The target is a DUF1837 domain-containing protein from Deinococcus.

Target sequence: MSTRSERLIERVCGPRHPLAPSLHHWGLTSGAFLAFVESNESKFRRKVRQAGDPAAQLDLLAEWAVARHFLADRRFTVQYEPRRAEGGRSADLGVTFKTHTPLQVEVTRLRAGGSALDIKLARVLSDKVGQLAPGSANLLVVSLPPDDGPLEGAADTLLAAAFKVLNNAAASPLPPEAGRDFQRGRPRLGAVWLVSDPAELRDLHLWVNAQAKHPLPAEVLRFLHP

Starting minibinder sequence: MGDYYVSREVKSKEEYFEISEAFYEAIRKAKSSKLFYVSFRLLYNKKKKTYHIVVKLPSNASEEEMSEIVREVEKKLGIKLKKIKPSEVEELKE

Predicted structure:
Amino acid sequence: MSTRSERLIERVCGPRHPLAPSLHHWGLTSGAFLAFVESNESKFRRKVRQAGDPAAQLDLLAEWAVARHFLADRRFTVQYEPRRAEGGRSADLGVTFKTHTPLQVEVTRLRAGGSALDIKLARVLSDKVGQLAPGSANLLVVSLPPDDGPLEGAADTLLAAAFKVLNNAAASPLPPEAGRDFQRGRPRLGAVWLVSDPAELRDLHLWVNAQAKHPLPAEVLRFLHP
Amino acid sequence: MGDYYVSREVKSKEEYFEISEAFYEAIRKAKSSKLFYVSFRLLYNKKKKTYHIVVKLPSNASEEEMSEIVREVEKKLGIKLKKIKPSEVEELKE
């Protein structure tokens, strides 16, 4: 039996592609996500084609999981890589809360192995804050690599350690300017949402920058960390 | 020198959000770059069957700055927040 979801998956990636099961499942369980894929079919197809290895595919899955999460709540509309008026790099997602409050969402997945997680997270923070839109509320979603069962508070501790690294970047493996770059960009960062499973988006921790120039609305914060 | 923690029993998710939002407001008004990190946890104590908000304030801020923020929140909401040690945070998870 061919469904609307199955036909869309065939057009986006084909039924045997590693990402097809996730797209199919989400299309069957979320009409809003299915419509989002349909509205962005050519973009989905391009991104799938460009994601040539399993790590790139997981990065893409994390982006889609975040989009699906917002789309599950009717107060949000979601744009995939919205075009900026001046051109240049788009956020991964543009999200509008209640038709009037825009926020931009960046999604980054930390990969296992190599450097310690606090160093990796500090590097992501310093790199990403310079890319955030200065006139918008910005959410950074960081998907942490799986572990054997994170202790309660482990994500909070990891983020605190990353901030300590940035506060003392000259004594760290980071580029020497990373601490200054982070402090310069920090007013753009509204919140950091740490999640674990790219497909499931298990909520681990939400840090809110009380000093952000454009803070996220309280209702959005409650939605992310109920 | 360590992390500064405060805690309070909360009777609802609404109390948790009222407290966390009051902290965000107090920190925004303070304009100290040392106060950019604060985090919140909602913990359930199984033995007492009670919920608690735990607030972690940054270790790089002075104790004076941190206690000023706490007092401002206490005054705004008409509540008391108890300073606790990291080991007491673990005890709340019983």
């Amino acid at each position: 039996m061919s469904t609307r979801s199955e036909r869309l998956i065939e057009r986006v990636c084909g039924p045997r592609h590693p990402l097809a099961p996730s797209l199919h499942h989400w299309g069957l369980t979320s009409g809003a996500f299915l419509a989002f894929v349909e509205s962005n079919e050519s973009k989905f197809r391009r991104k799938v084609r460009q994601a040539g290895d399993p790590a790139a595919q997981l990065d893409l899955l994390a982006e889609w999981a975040v989009a699906r999460h917002f789309l599950a709540d009717r107060r949000f509309t979601v744009q995939y890589e919205p075009r900026r008026a001046e051109g240049g790099r788009s956020a991964d997602l543009g999200v509008t809360f209640k038709t009037h409050t825009p926020l931009q969402v960046e999604v980054t997945r930390l990969r296992a192995g190599g450097s310690a997680l606090d160093i990796k997270l500090a590097r992501v923070l310093s790199d990403k804050v310079g890319q955030l839109a200065p006139g918008s509320a910005n959410l950074l979603v960081v998907s942490l690599p799986p572990d054997d069962g994170p202790l309660e508070g482990a994500a909070d501790t990891l983020l605190a350690a990353a901030f300590k690294v940035l506060n003392n970047a000259a004594a760290s493996p980071l580029p020497p300017e990373a601490g200054r770059d982070f402090q310069r960009g920090r007013p753009r960062l509204g919140a950091v949402w740490l999640v674990s499973d790219p497909a499931e988006l298990r909520d681990l921790h939400l840090w809110v920058n009380a000093q952000a120039k454009h803070p996220l609305p309280a209702e959005v914060l409650r939605f992310l960390h109920p | 020198m360590g992390d500064y923690y405060v805690s309070r029993e909360v009777k609802s998710k609404e109390e948790y959000f009222e407290i966390s939002e009051a902290f965000y407001e107090a920190i925004r008004k303070a304009k100290s770059s040392k106060l950019f990190y604060v985090s919140f946890r909602l913990l359930y104590n199984k033995k007492k069957k009670t919920y608690h908000i735990v607030v972690k304030l940054p270790s790089n801020a002075s104790e004076e700055e941190m206690s000023e923020i706490v007092r401002e929140v206490e005054k705004k909401l008409g509540i008391k927040l108890k300073k606790i040690k990291p080991s007491e945070v673990e005890e709340l998870k019983e």

All structures and outcomes described here are computed predictions, not laboratory measurements.

## Round 1

The binder receives Tyr37Phe + Asn60Glu, both in loops. Tyr37 hydrogen-bonds to target Asp156 and rests against target Leu159, Ala160, Phe163 and Trp207, while Asn60 grazes target Asn167.

The variant is expected to be a much stronger binder and becomes the running best. Phe37 retains only the Phe163 contact, Glu60 brushes target Lys164, and binder Phe36 trades target Asn167 for Phe182. These contacts do not readily explain the gain, although a negative charge near Lys164 may contribute.

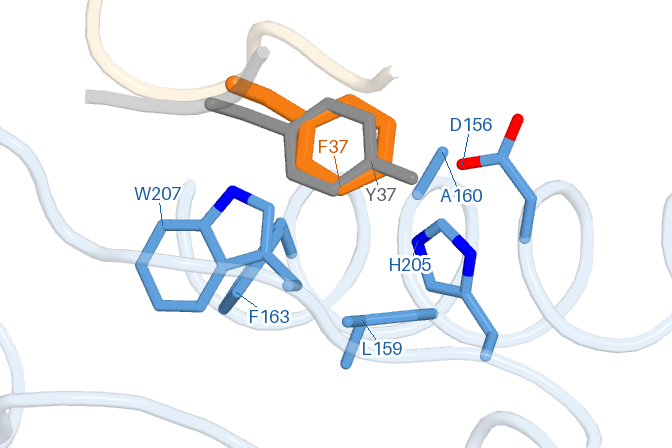
Tyr37Phe near target Asp156, Phe163 and Trp207, with the old side chain gray, the new one orange and target residues blue. In every panel, a dashed line is a polar contact in that particular model; the discussion ignores those that don't recur across predictions.

## Round 2

Phe37Tyr + Glu60Asp revisits the same positions, which touch target Phe163 and, lightly, Lys164.

Predicted performance is about equal, and the running best stays. Tyr37 regains its earlier contacts and hydrogen-bonds to target His205, while Asp60 remains near Lys164. This variant differs from the start only by Asn60Asp, suggesting that the acid at position 60 drove the first gain.

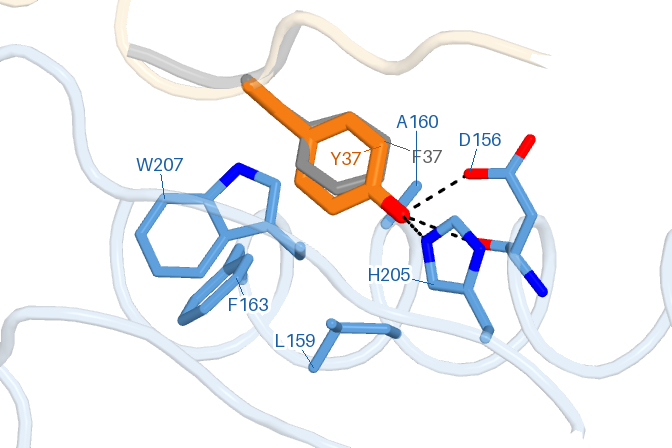
Phe37Tyr beside target Asp156, Phe163, His205 and Trp207.

## Round 3

Tyr24Gln + Phe36Ile replaces two aromatics. Tyr24, in the first helix, lies against target Val208 and Ala210, and loop residue Phe36 against target Phe163, Phe182, Arg186, Trp207 and Asn209.

The pair greatly underperforms in silico and is dropped. No reliable binding arrangement emerges, so the cause is unresolved.

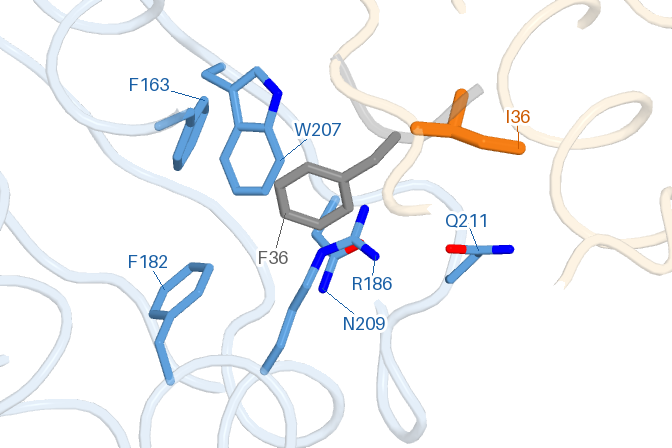
Phe36Ile among target Phe163, Phe182, Arg186 and Trp207.

## Round 4

In Phe17Leu + Ser33Val, the original helix phenylalanine leans on target Arg222, and the loop serine just reaches target Arg186.

These substitutions are expected to hurt badly and are discarded. The binder's placement becomes uncertain. Losing a ring against the arginine could matter, but the valine's effect cannot be separated.

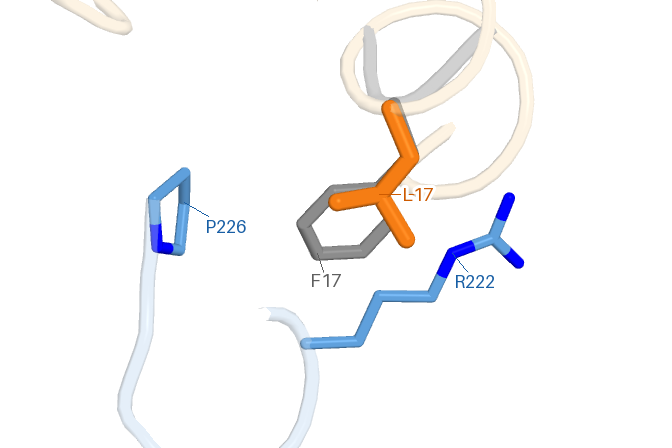
Phe17Leu overlaid on the earlier pose, near target Arg222 and Pro226.

## Round 5

Tyr16Trp + Phe17Asp alters adjacent helix residues: Tyr16 has no persistent target partner, and Phe17 contacts target Arg222.

A far weaker binder is expected, and neither change is kept. The complex cannot be modelled confidently. Aspartate might have paired with the arginine, but the result is again compatible with a preference for a ring.

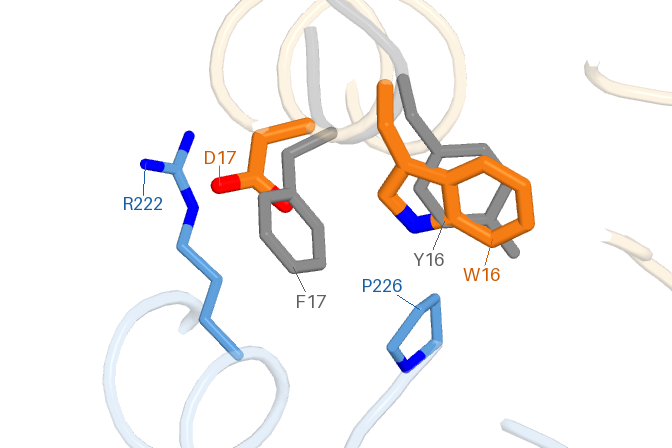
Tyr16Trp + Phe17Asp overlaid on the earlier pose, near target Arg222 and Pro226.

## Round 6

Tyr16Thr + Phe37Asp changes the unengaged helix tyrosine and the ring that meets target Phe163.

In silico, the variant underperforms by a wide margin and is set aside. Thr16 has no steady partner, Asp37 still touches Phe163, and binder Arg41 now rests against target Asp156. A carboxylate on a hydrophobic patch is probably costly, though Thr16 may share the blame.

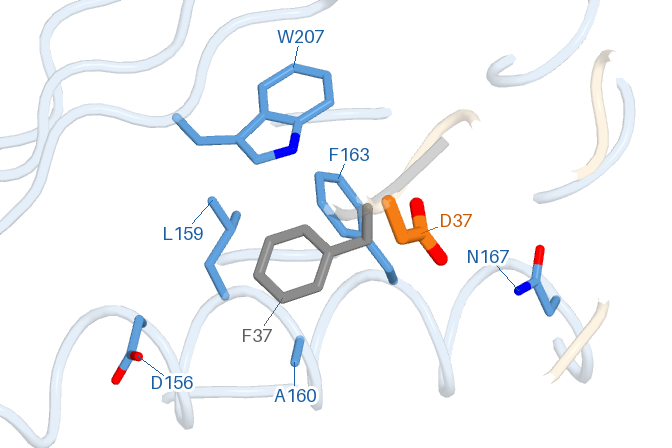
Phe37Asp beside target Asp156, Phe163 and Trp207.

## Round 7

Next comes Phe17Tyr + Ser39Asn. Phe17 sits against target Arg222, and strand residue Ser39 skims target Asp156 and His205.

The combination is expected to hurt and is not retained. Tyr17 keeps the Arg222 contact and hydrogen-bonds to the backbone of target His225, while Asn39 hydrogen-bonds to Asp156 and His205. However, binder Glu14 loses its salt bridge to Arg222, which may outweigh the added bonds.

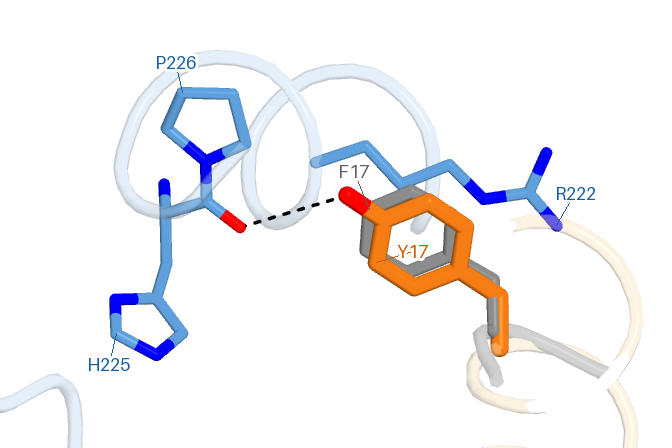
Phe17Tyr with target Arg222, His225 and Pro226.

## Round 8

Glu14Ile + Ser32Asp replaces the helix glutamate paired with target Arg222 and a loop serine whose backbone hydrogen-bonds to target Gln211.

The design is expected to be a much weaker binder and is rejected. It has no dependable modelled position. Removal of the salt bridge is a plausible cause, though not tested alone.

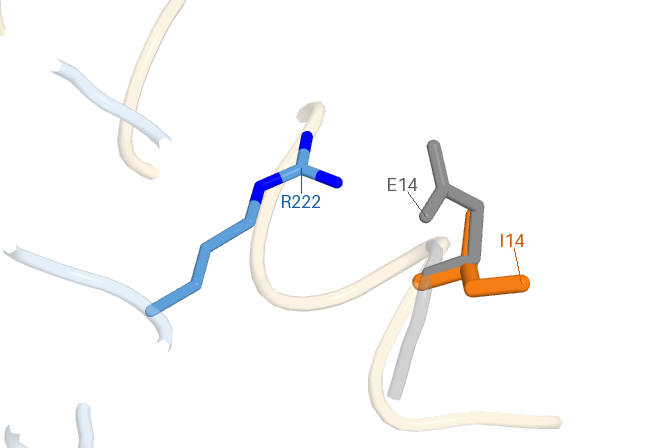
Glu14Ile overlaid on the earlier pose, beside target Arg222.

## Round 9

Phe36Arg + Phe37Leu exchanges both loop rings that contact the aromatic patch around target Phe163.

Severe underperformance in silico leaves the running best in place. The new contacts are uncertain, but Arg36 would bring positive charge close to target Arg186 and might be repelled.

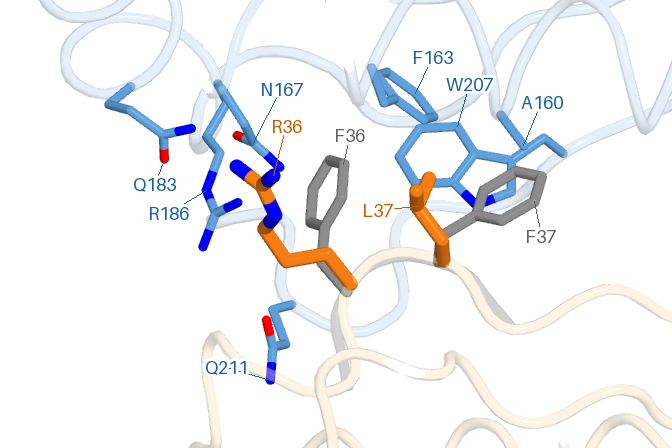
Phe36Arg + Phe37Leu overlaid on the earlier pose, near target Phe163, Arg186 and Trp207.

## Round 10

Phe36Tyr + Phe40His changes one of those rings and a strand residue in marginal contact with target His205.

Together they are expected to hurt greatly, so both are dropped. No convincing complex is predicted. The added hydroxyl may fit poorly, or histidine may disturb the binder's strand.

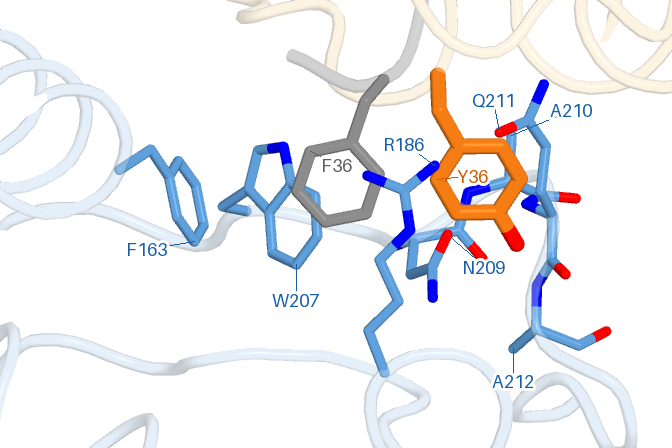
Phe36Tyr overlaid on the earlier pose, near target Phe163, Arg186 and Trp207.

## Round 11

In Ser32Asn + Lys56Arg, the serine bonds through its backbone to target Gln211, and the strand lysine has no lasting target contact.

This variant outperforms in silico and becomes the running best. Asn32 preserves the backbone bond, and Arg56 forms a salt bridge with target Asp156. Binder Asp3 also pairs with target Lys164, while binder Phe17 and Arg41 settle against target His225 and Asp156, respectively. Arginine's broad guanidinium group suits a carboxylate and may explain the gain, although neither substitution is tested alone.

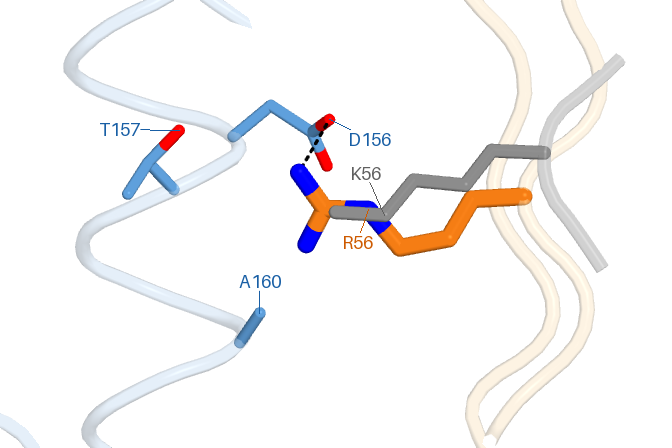
Lys56Arg beside target Asp156, Thr157 and Ala160.

## Round 12

Ser20Met + Ser33Pro replaces a helix serine without a steady partner and a loop serine grazing target Arg186 and Gln211.

The expected effect is neutral, and the pair is not adopted. Met20 remains unengaged, and the Pro33 backbone hydrogen-bonds to Arg186. Losses may offset that bond: binder Tyr16 loses a hydrogen bond to target His225, binder Phe17 leaves His225, and binder Arg28 leaves target Pro215.

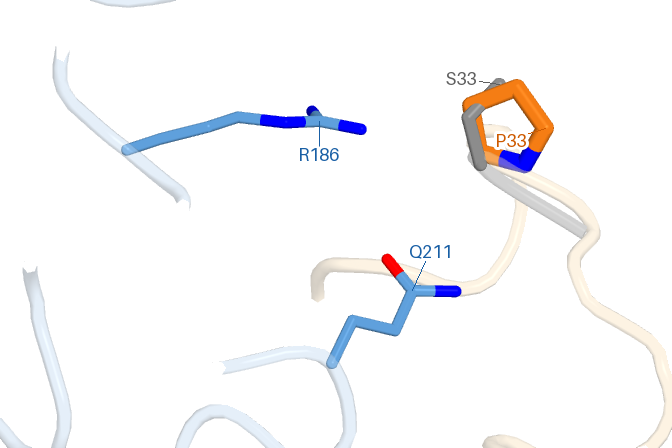
Ser33Pro with target Arg186 and Gln211.

## Round 13

Glu21Arg + Arg56Glu reverses two charges. Helix residue Glu21 forms a salt bridge with target Arg222, as Arg56 does with target Asp156.

Much weaker binding is expected, and the running best stands. The binder cannot be placed reliably, probably because both sites would now confront like charges.

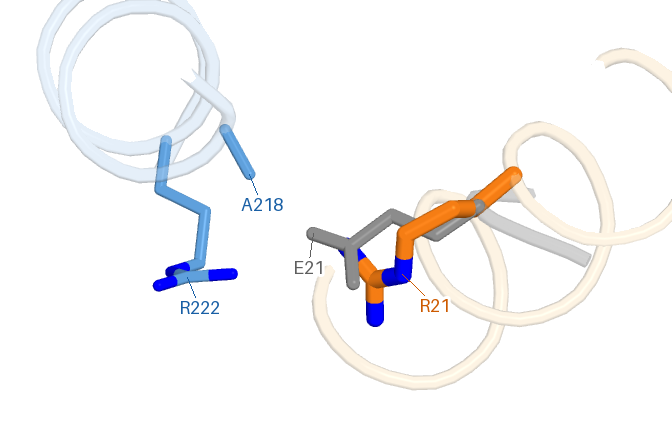
Glu21Arg near target Ala218 and Arg222.

## Round 14

Lys13Arg + Tyr24Leu falls in the first helix, where Lys13 lacks a consistent partner and Tyr24 covers target Val208 and Ala210.

The variant roughly matches the running best in silico and does not replace it. Arg13 reaches target Pro226, and Leu24 keeps both contacts, suggesting the ring is dispensable. Hydrogen bonds from binder Tyr16 and Glu60 to target His225 and Asn167, respectively, disappear.

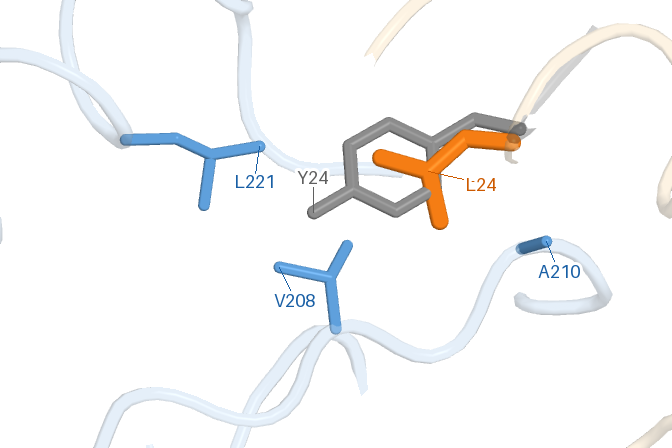
Tyr24Leu beside target Val208, Ala210 and Leu221.

## Round 15

Tyr16Thr + Arg56Asn replaces a tyrosine that now lies against and hydrogen-bonds to target His225, along with the arginine paired with target Asp156.

The substitutions are expected to hurt substantially and are discarded. Neither new residue holds a target contact, and other losses include the bridge from binder Asp3 to target Lys164. The shorter side chains probably cannot reach their former partners.

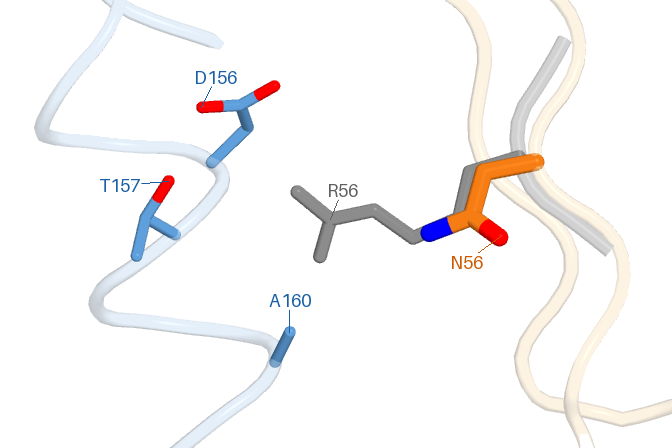
Arg56Asn near target Asp156, Thr157 and Ala160.

## Round 16

In Tyr24Asn + Phe37Met, the outgoing tyrosine contacts target Val208 and Ala210, and the phenylalanine contacts target Phe163 and Asn167.

Little change in binding is expected, so the running best remains. Asn24 keeps only Ala210, while Met37 touches target Phe163 and Lys164. Binder Phe36 gains a backbone hydrogen bond to target Trp207 as some other contacts lapse. Methionine appears to be an adequate hydrophobic replacement.

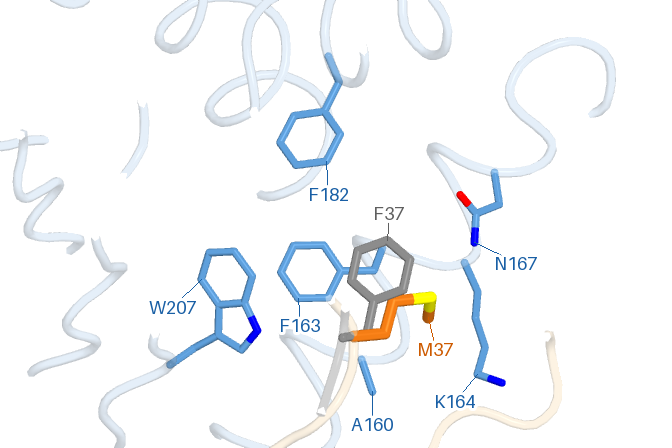
Phe37Met among target Phe163, Lys164 and Asn167.

## Round 17

Glu14Gln + Glu60Leu neutralizes two acids, the first paired with target Arg222 and the second hydrogen-bonded to target Asn167.

The design underperforms heavily in silico and is dropped. Gln14 disengages, Leu60 merely rests on Asn167, and binder Tyr16 and Phe17 leave target His225. This fits a role for negative charge at either or both positions.

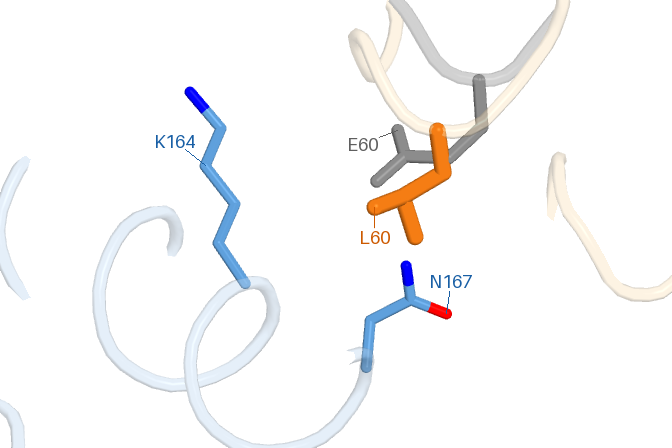
Glu60Leu beside target Lys164 and Asn167.

## Round 18

Phe36Gly + Leu77Lys changes the ring nestled among target Phe163, Phe182, Arg186, Trp207 and Asn209, plus a second-helix leucine without steady target contact.

Performance in silico is essentially unchanged, and the running best is kept. Gly36 makes only glancing contacts, but binder Phe37 picks up Phe182 and Arg186, and binder Lys34 hydrogen-bonds to target Asn167. Binder Tyr16 and Arg28 lose some contacts. Glycine may let the loop adjust so that the neighboring ring compensates.

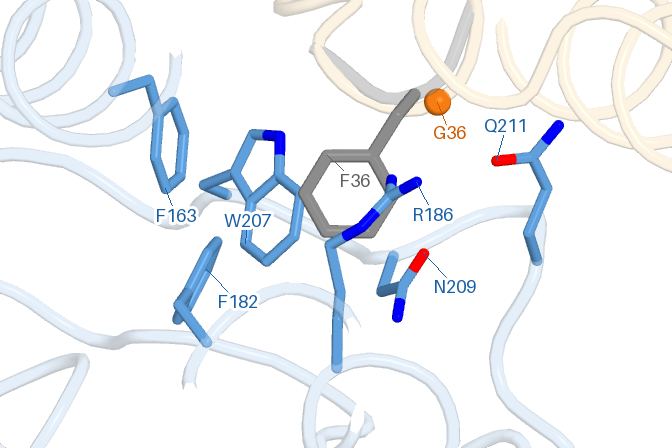
Phe36Gly among target Phe163, Phe182, Arg186 and Trp207.

## Overall design and target preferences

The best design carries Ser32Asn + Tyr37Phe + Lys56Arg + Asn60Glu, from rounds 1 and 11. It has a confidently modelled interface and is expected to be a much stronger binder than the start.

Final sequence: MGDYYVSREVKSKEEYFEISEAFYEAIRKAKNSKLFFVSFRLLYNKKKKTYHIVVRLPSEASEEEMSEIVREVEKKLGIKLKKIKPSEVEELKE

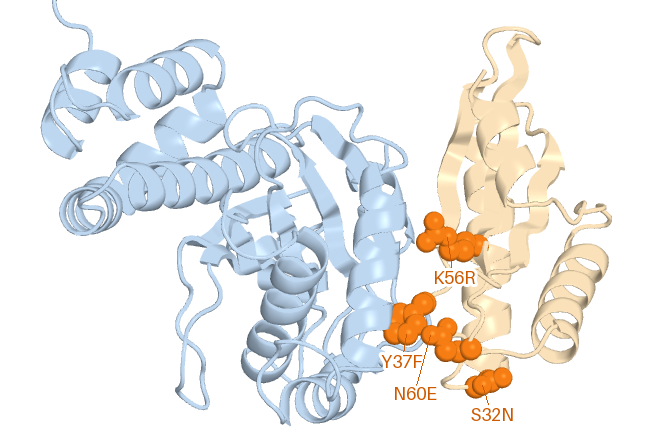
The final complex, with the target pale blue, the binder pale orange and side chains that differ from the start as orange spheres.

The predictions favor complementary charges around a hydrophobic center, although paired substitutions leave most individual effects uncertain. They favor binder glutamates at 14 and 21 facing target Arg222, arginine at 56 facing target Asp156, and either acid at 60 near target Lys164 and Asn167. Binder Tyr16 and Phe17 appear worth retaining along the target's Arg222 and His225 surface.

Against the target's Phe163 patch, binder position 37 accepts phenylalanine, tyrosine or methionine. Position 36 accepts phenylalanine, or glycine with Phe37 alongside, whereas variants carrying isoleucine, arginine or tyrosine there fare poorly. Position 24 tolerates leucine or asparagine. The predictions argue against neutralizing or reversing the matched charges, placing an acid on the hydrophobic patch, or trading a salt bridge for extra hydrogen bonds.